# Mutating an antibody Fv against Weissella 6-carboxy-5,6,7,8-tetrahydropterin synthase

The target was 6-carboxy-5,6,7,8-tetrahydropterin synthase from Weissella: MEARYRLKFYINAYHFIRWQGHDGAVHPHTWEIVSDFSCLTDEEVPFTDYEKKIGTFLAQYDGQVLNDVPPFDQINPTVENFATEIFQRLRVHPELIGAHVMLEKLEVSEGPTRSYILMNID

Starting Fv, with the heavy chain (HC) and light chain (LC) each numbered sequentially: VH: EVKLLESGGGLVQPGGSQKLSCAASGFTFSNHRASWVRQAPGKGLEWIGEIGLLGLYINYTPSLKDKFIISRDNAKNTLYLQMSKVRSEDTALYYCARRDLSSFDYWGQGTTLTVSS VL: DIVMTQAAFSNPVTLGTSASISCRSSKSVEYGNGLSYLYWYLQKPGQSPQLLIYQASKRASGVPDRFSSSGSGTDFTLRISRVEAEDVGVYYCAQLLEPPYTFGGGTKLEIK

The predicted pose of the binder on its target:
Amino acid sequence: MEARYRLKFYINAYHFIRWQGHDGAVHPHTWEIVSDFSCLTDEEVPFTDYEKKIGTFLAQYDGQVLNDVPPFDQINPTVENFATEIFQRLRVHPELIGAHVMLEKLEVSEGPTRSYILMNID
Amino acid sequence: EVKLLESGGGLVQPGGSQKLSCAASGFTFSNHRASWVRQAPGKGLEWIGEIGLLGLYINYTPSLKDKFIISRDNAKNTLYLQMSKVRSEDTALYYCARRDLSSFDYWGQGTTLTVSS
Amino acid sequence: DIVMTQAAFSNPVTLGTSASISCRSSKSVEYGNGLSYLYWYLQKPGQSPQLLIYQASKRASGVPDRFSSSGSGTDFTLRISRVEAEDVGVYYCAQLLEPPYTFGGGTKLEIK
């Protein structure tokens, strides 16, 4: 049996997508970001520390047009690309979430009915 | 057809001020970051700064930050460069350039600022 | 600031043969997603710069397939096969990884 902790974050950000020379309109979303993590130690669960660090990382997007935030000045800020960027940054840079935790799964939703899910399958 | 047309150049005295404009047409201007880039006579390209889609994000080459102000009016499809305290080294051809996912994909023909005493 | 370095002149080439133009950056221009934010522009005499190559290897719309770019990290090369007279001009590399965005000094393509 494997157990994980889950924290949810919400940010407000605008985006638009380009398709083969056609531009969508810039529009807002409330983005839901659901993170599942495991603790690498047997000691206390670092909910407050994890919440603060992930919140600080996500703050770069809040109130922004995603298309202005790297790498989305260079690639479309689709829900898939946004989720991939968040997952990769938090997995590659443990200083962003804490060295004693591991991000196992990330789910990003731009609305109530659709999400993109990334998992560590080591 | 995508077009960018710079204007407002000309002769300015050292220490003076000037405002350059860039009129955009043929595309949805508010969907693009926009930059000012300059080229001194016989020299290469120097990025001045950029402004985000809604004007919420603005960034500059650090040495120019205190002299130059970039702004945009999306209702008028216009990008601006306000210059102050100009010196002879600010003499250049000033381009506006739009960004898409690929880079500065369209450039105007530029407007020349000449600073002389 | 990331410094972009180019030689001021290419080796002169005969029309119809290949040319190579090198660019070196002072630090890696690769983003964490594996893309290199390295760009090539051509400025023909009396004209504005035009985009040739974006993200190190992708040709801009309308650019012939005789233009290609290779390299990674800090070293990049623009190659022009079957050089034509209209290819004359100054070629700039640029990085858009981090502000301030910076251009190389430009390399002038010379025809024999």

All structures and binding effects here were computational predictions, not experimental measurements.

## Trial 1: HC L53->I

HC L53, in CDR-H2, packed against target F16 and N67, and its backbone hydrogen-bonded to D68. Predicted affinity rose with isoleucine, and this design became the incumbent.

HC I53 kept the backbone bond and now packed on target V65 and D68. Elsewhere, HC L56 reached target Y14, LC Y31 bonded to R89 and LC Y37 packed on D73, while HC H32 lost its bond to R18 and HC R99 its packing on D73. Branching closer to the backbone may have seated the loop better, although the benefit could have been spread across the interface.

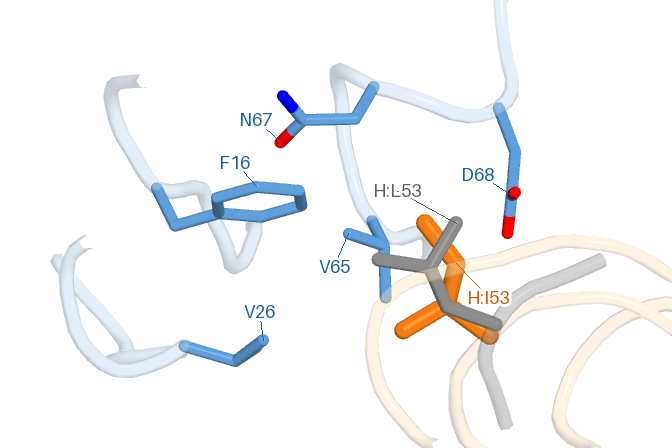
HC L53->I near target F16, V26, V65, N67 and D68, with the old side chain gray, the new one orange and target residues blue. Here and below, any dashes link polar atoms that lie close in one sampled model; the text follows the consensus of the predictions, so the two can differ.

## Trial 2: HC R99->Q

In CDR-H3, HC R99 formed a salt bridge with target D73. The modelled interaction got weaker with glutamine, so arginine stayed.

HC Q99 only grazed target R18. HC Y57 gained packing on target D68 and V69, and HC L56 left Y14. The likely cost was the ion pair, which a neutral amide cannot form.

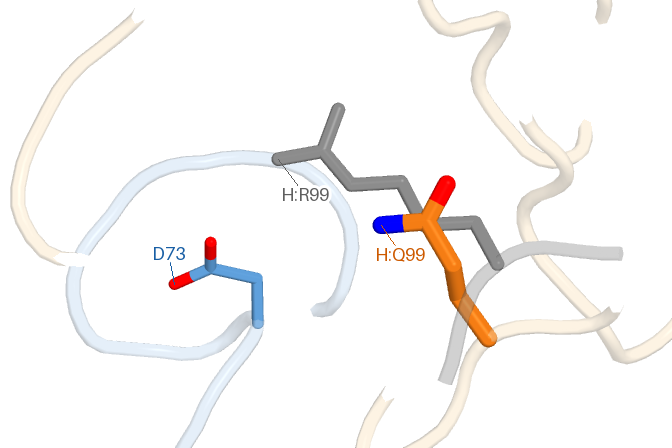
HC R99->Q beside target D73.

## Trial 3: HC R33->K

HC R33, in CDR-H1, made salt bridges to target D68 and D73, and also packed on D68 and bonded to its backbone. Lysine left predicted affinity about level and was not adopted.

HC K33 kept everything except the D68 salt bridge. A positive charge reaching D73, together with the remaining hold on D68, seemed sufficient.

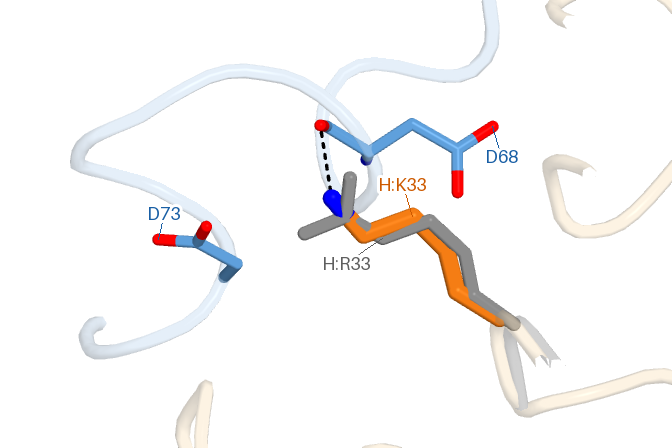
HC R33->K with target D68 and D73.

## Trial 4: LC S36->F

LC S36, in CDR-L1, lay in only faint contact with target Q74. Phenylalanine was computed to be favorable and joined HC I53 in the incumbent.

The backbone of LC F36 hydrogen-bonded to target Q74, while LC Q55 lost its bond to that residue. The ring itself showed no packing on the target. It may have influenced the loop's shape, but this exchange of bonds did not clearly explain the gain.

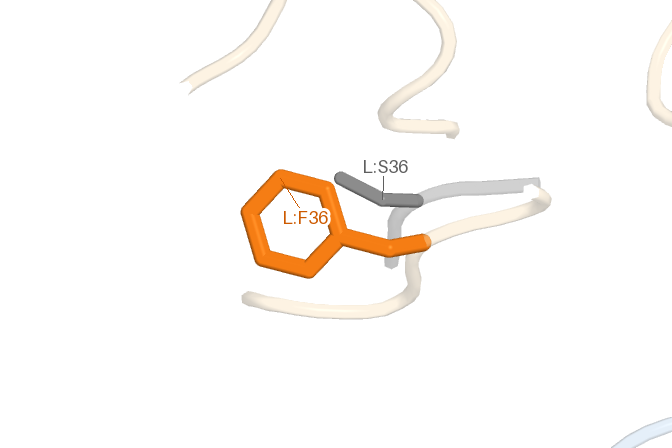
LC S36->F, with no target residue near enough to draw.

## Trial 5: HC Y57->R

HC Y57 of CDR-H2 brushed target Q64 and D68. With arginine there, the modelled interaction was essentially unchanged, and the incumbent stood.

HC R57 bonded to the backbone of target D68, and LC L35 picked up packing on I75. No salt bridge formed, and a hydrogen bond at a probably exposed edge may have done little more than replace one to water.

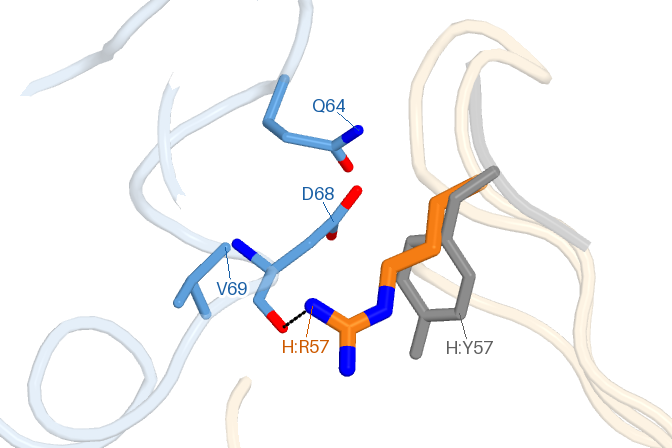
HC Y57->R near target Q64, D68 and V69.

## Trial 6: HC S102->V

HC S102, in CDR-H3, packed on target D73 and Q74, shared a backbone-to-backbone hydrogen bond with D73 and also bonded to Q74. Predicted affinity fell with valine, and serine was retained.

HC V102 had no lasting target contact. LC F36 lost its bond to target Q74 and LC Y37 its packing on P70, though HC N31 gained a backbone bond to R18, and HC L101 and LC L35 packed on Q74. Valine is bulkier and has no hydroxyl, so it probably could not fit as closely against this polar loop.

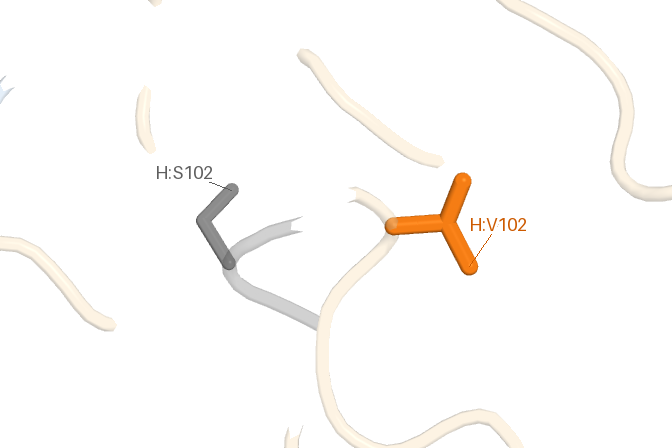
HC S102->V, with the old binder overlaid on the new pose and no target residue close enough to show.

## Trial 7: HC L101->W

By this stage, HC L101 in CDR-H3 made only marginal contact with target R18 and D73. The modelled interaction got stronger with tryptophan, which was carried forward alongside HC I53 and LC F36.

HC W101 packed on target R18, D73, Q74, I75 and N76. The broad indole probably covered surface that leucine could not reach. Even a largely polar patch can suit an aromatic ring, which can lie against backbone and the carbon portions of side chains.

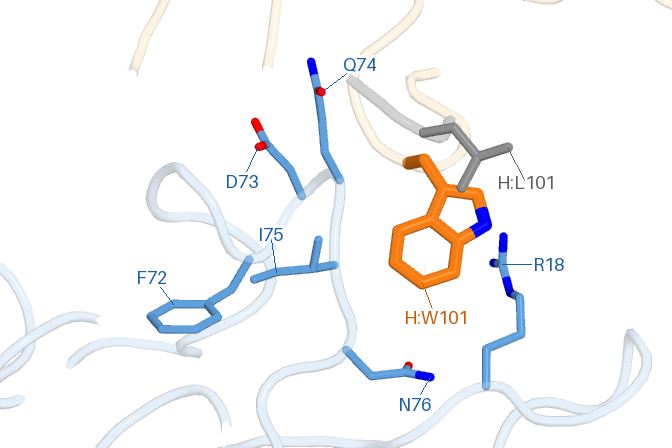
HC L101->W among target R18, F72, D73, Q74, I75 and N76.

## Trial 8: LC E30->D

LC E30, in CDR-L1, had no persistent contact with the target. Shortening it to aspartate was computed to be roughly neutral, so glutamate remained.

LC D30 made no stable contact either. With the charge preserved and no partner to lose, there was presumably little to change.

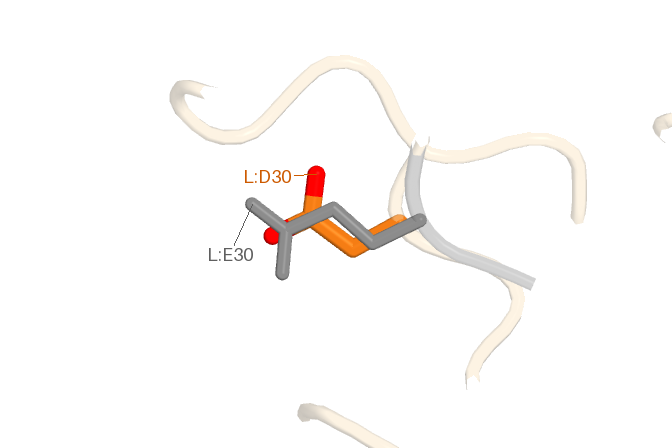
LC E30->D, with no target residue within drawing range.

## Trial 9: HC D100->N

HC D100 of CDR-H3 formed a salt bridge with target R18. Predicted affinity hardly moved with asparagine, and the mutation was set aside.

HC N100 merely skimmed R18, so the bridge apparently contributed little overall. Unlike the pairing of HC R99 with target D73, it may have only just repaid the cost of taking its charges out of water.

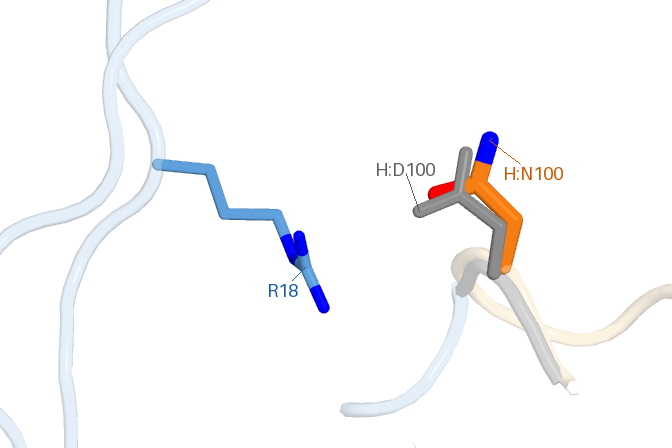
HC D100->N next to target R18.

## Trial 10: HC I53->P

In the incumbent, HC I53 packed on target F16, V65 and D68, with a backbone hydrogen bond to D68. Proline was computed to be strongly unfavorable and was rejected.

HC P53 still packed on V65 and D68 but lost F16 and the backbone bond. Also gone were the bonds from HC N31 to target D23 and from HC S102 to Q74, and the packing of HC L54 on V26. HC D100 ended up near the like-charged target D23. Proline lacks a backbone NH and restricts loop geometry, which plausibly broke the bond to D68 and disturbed the wider fit.

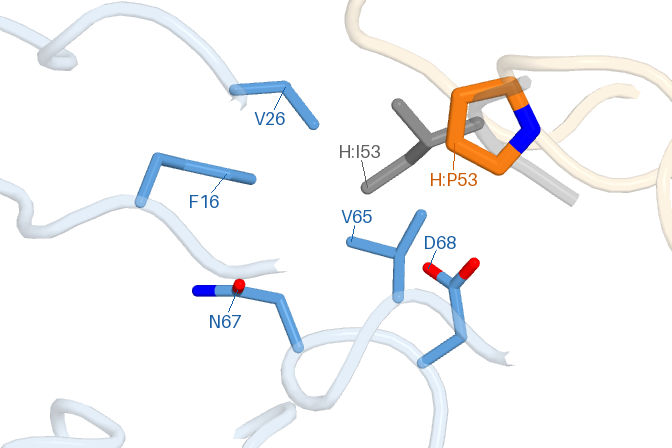
HC I53->P near target F16, V26, V65, N67 and D68.

## Trial 11: HC Y57->F

This mutation removed the hydroxyl from HC Y57, which lightly touched target Q64 and D68. The modelled interaction stayed about as strong, and tyrosine was kept.

HC F57 packed on both residues, and HC L56 gained packing on Q64. Since tyrosine, arginine and phenylalanine all fared alike, this position looked tolerant, with extra contacts worth little.

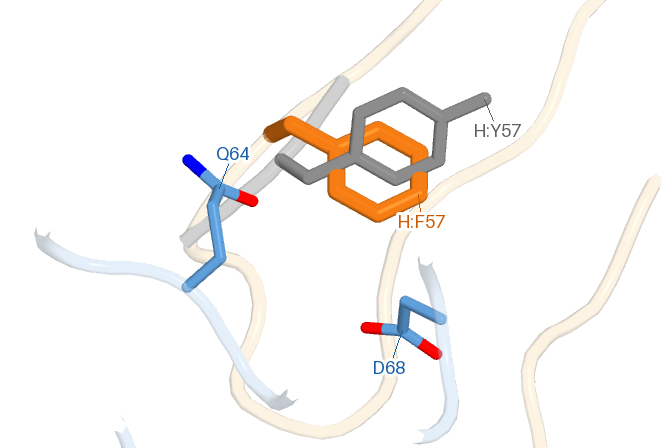
HC Y57->F alongside target Q64 and D68.

## Trial 12: HC H32->N

HC H32, in CDR-H1, had just a glancing contact with target R18. Asparagine made no appreciable difference to predicted affinity and was not taken up.

HC N32 did not engage the target steadily, and HC I53 lost its packing on target F16. Neither the histidine nor that F16 contact appeared to be essential.

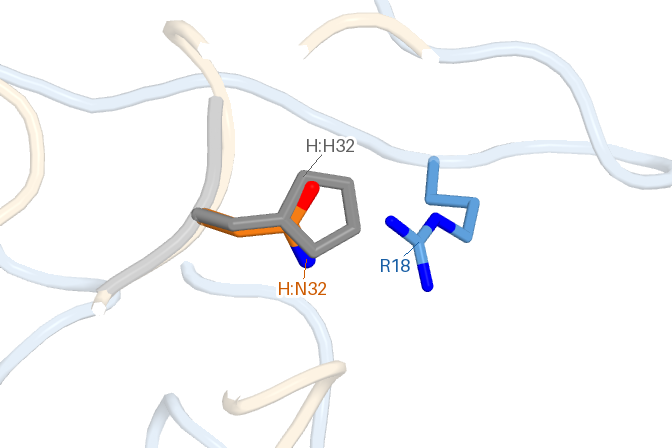
HC H32->N near target R18.

## Trial 13: HC I53->N

Here asparagine replaced HC I53, which lay against target F16, V65 and D68 and bonded to D68 through its backbone. Predicted affinity fell, leaving isoleucine in place.

HC N53 kept the backbone bond and V65 packing and added another hydrogen bond to D68, but no longer packed on F16 or D68. The extra bond probably did not make up for placing a polar amide on a partly hydrophobic patch. Keeping the backbone bond may explain why the loss was smaller than with proline.

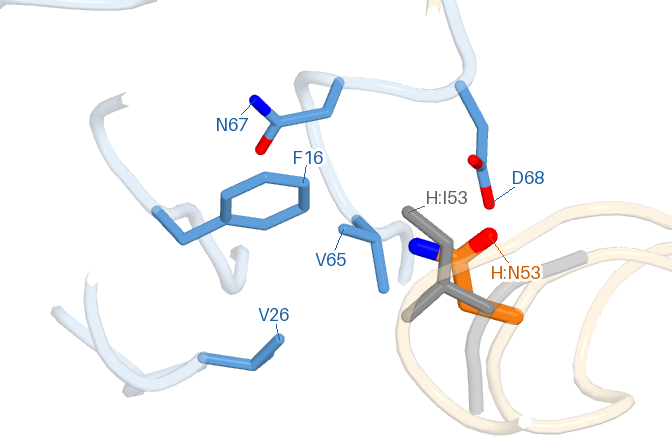
HC I53->N with target F16, V26, V65, N67 and D68.

## Trial 14: HC L54->I

HC L54, in CDR-H2, rested on target Y14, V26 and V65. The swap to isoleucine was computed to be unfavorable, so leucine was preserved.

HC I54 held Y14 and V65 but missed V26. Leucine branches farther from the backbone, which likely gave it the necessary reach. The same swap had been favorable at HC position 53, suggesting that shape mattered as well as hydrophobicity.

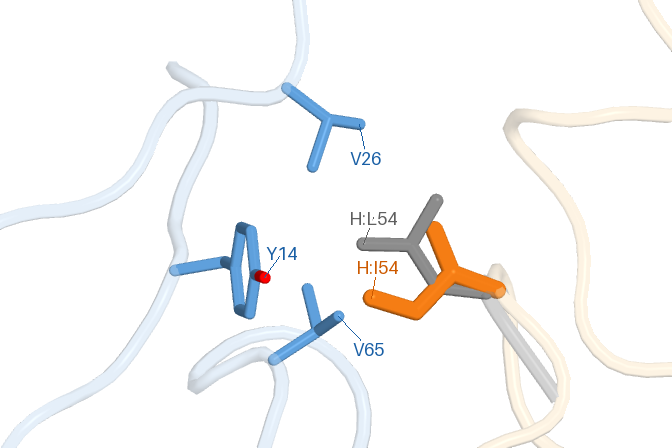
HC L54->I against target Y14, V26 and V65.

## Trial 15: HC L56->D

HC L56, also in CDR-H2, packed against target Y14. With aspartate the modelled interaction got weaker, and the incumbent was unchanged.

HC D56 only grazed target G63. HC L54 lost V26, while HC Y57 gained packing on Q64. A short, charged side chain was probably a poor substitute for nonpolar cover over the tyrosine ring.

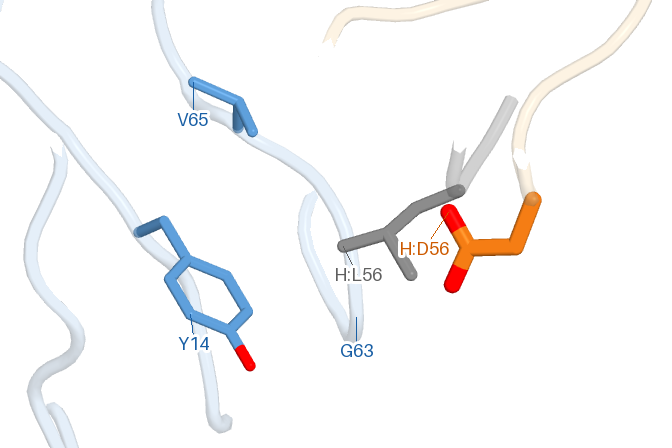
HC L56->D near target Y14, G63 and V65.

## Trial 16: HC W101->N

HC W101 spread across target R18 and the stretch from D73 to N76. Predicted affinity dropped when it became asparagine, so tryptophan stayed.

HC N101 barely reached R18 and D73, much like the earlier leucine. HC I53 also lost target F16, and LC Y39 lost its bond to Q74. Both smaller residues, one polar and one nonpolar, fell short of tryptophan, pointing to size and flat packing surface as the likely advantage.

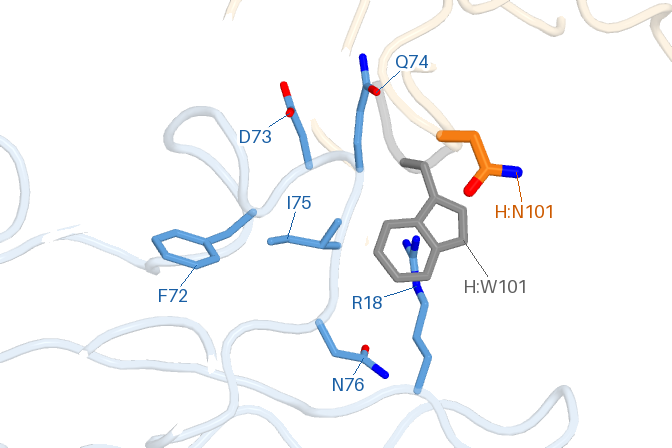
HC W101->N among target R18, F72, D73, Q74, I75 and N76.

## The best design and what this target wants

The best design combined HC L53->I, LC S36->F and HC L101->W. Its predicted affinity was far higher than at the start, and its interface was modelled with confidence.

Final sequence: VH: EVKLLESGGGLVQPGGSQKLSCAASGFTFSNHRASWVRQAPGKGLEWIGEIGILGLYINYTPSLKDKFIISRDNAKNTLYLQMSKVRSEDTALYYCARRDWSSFDYWGQGTTLTVSS VL: DIVMTQAAFSNPVTLGTSASISCRSSKSVEYGNGLFYLYWYLQKPGQSPQLLIYQASKRASGVPDRFSSSGSGTDFTLRISRVEAEDVGVYYCAQLLEPPYTFGGGTKLEIK

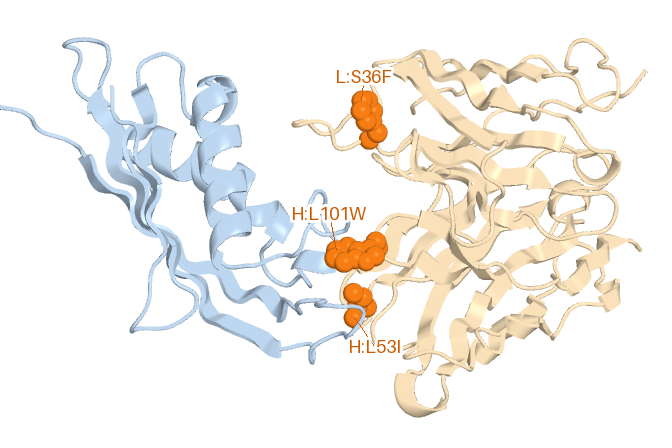
The final complex, with the target pale blue, the binder pale orange and side chains that differ from the start shown as orange spheres.

Around target D73 and Q74, the predictions favored a positive charge at HC 99, a small polar serine at HC 102 and a large aromatic at HC 101. HC 33 engaged target D68 and D73 and accepted arginine or lysine. Phenylalanine was preferred to serine at LC 36, for uncertain reasons. LC Y37 and Y39 bonded to the same target loop, and LC Y31 to E85 and R89, though these tyrosines were never varied.

On the patch formed by target Y14, F16, V26 and V65, the predictions favored well-fitted aliphatic residues: isoleucine at HC 53, with its backbone bond to D68 intact, and leucine at HC 54 and 56. HC 32, 57 and 100 and LC 30 tolerated the replacements tried, without benefit.

The mutation the predictions argued against most was proline at HC 53. They also disfavored polar residues at HC 53 or 56, isoleucine at HC 54, neutralizing HC R99, shrinking HC W101 and putting valine in place of HC S102.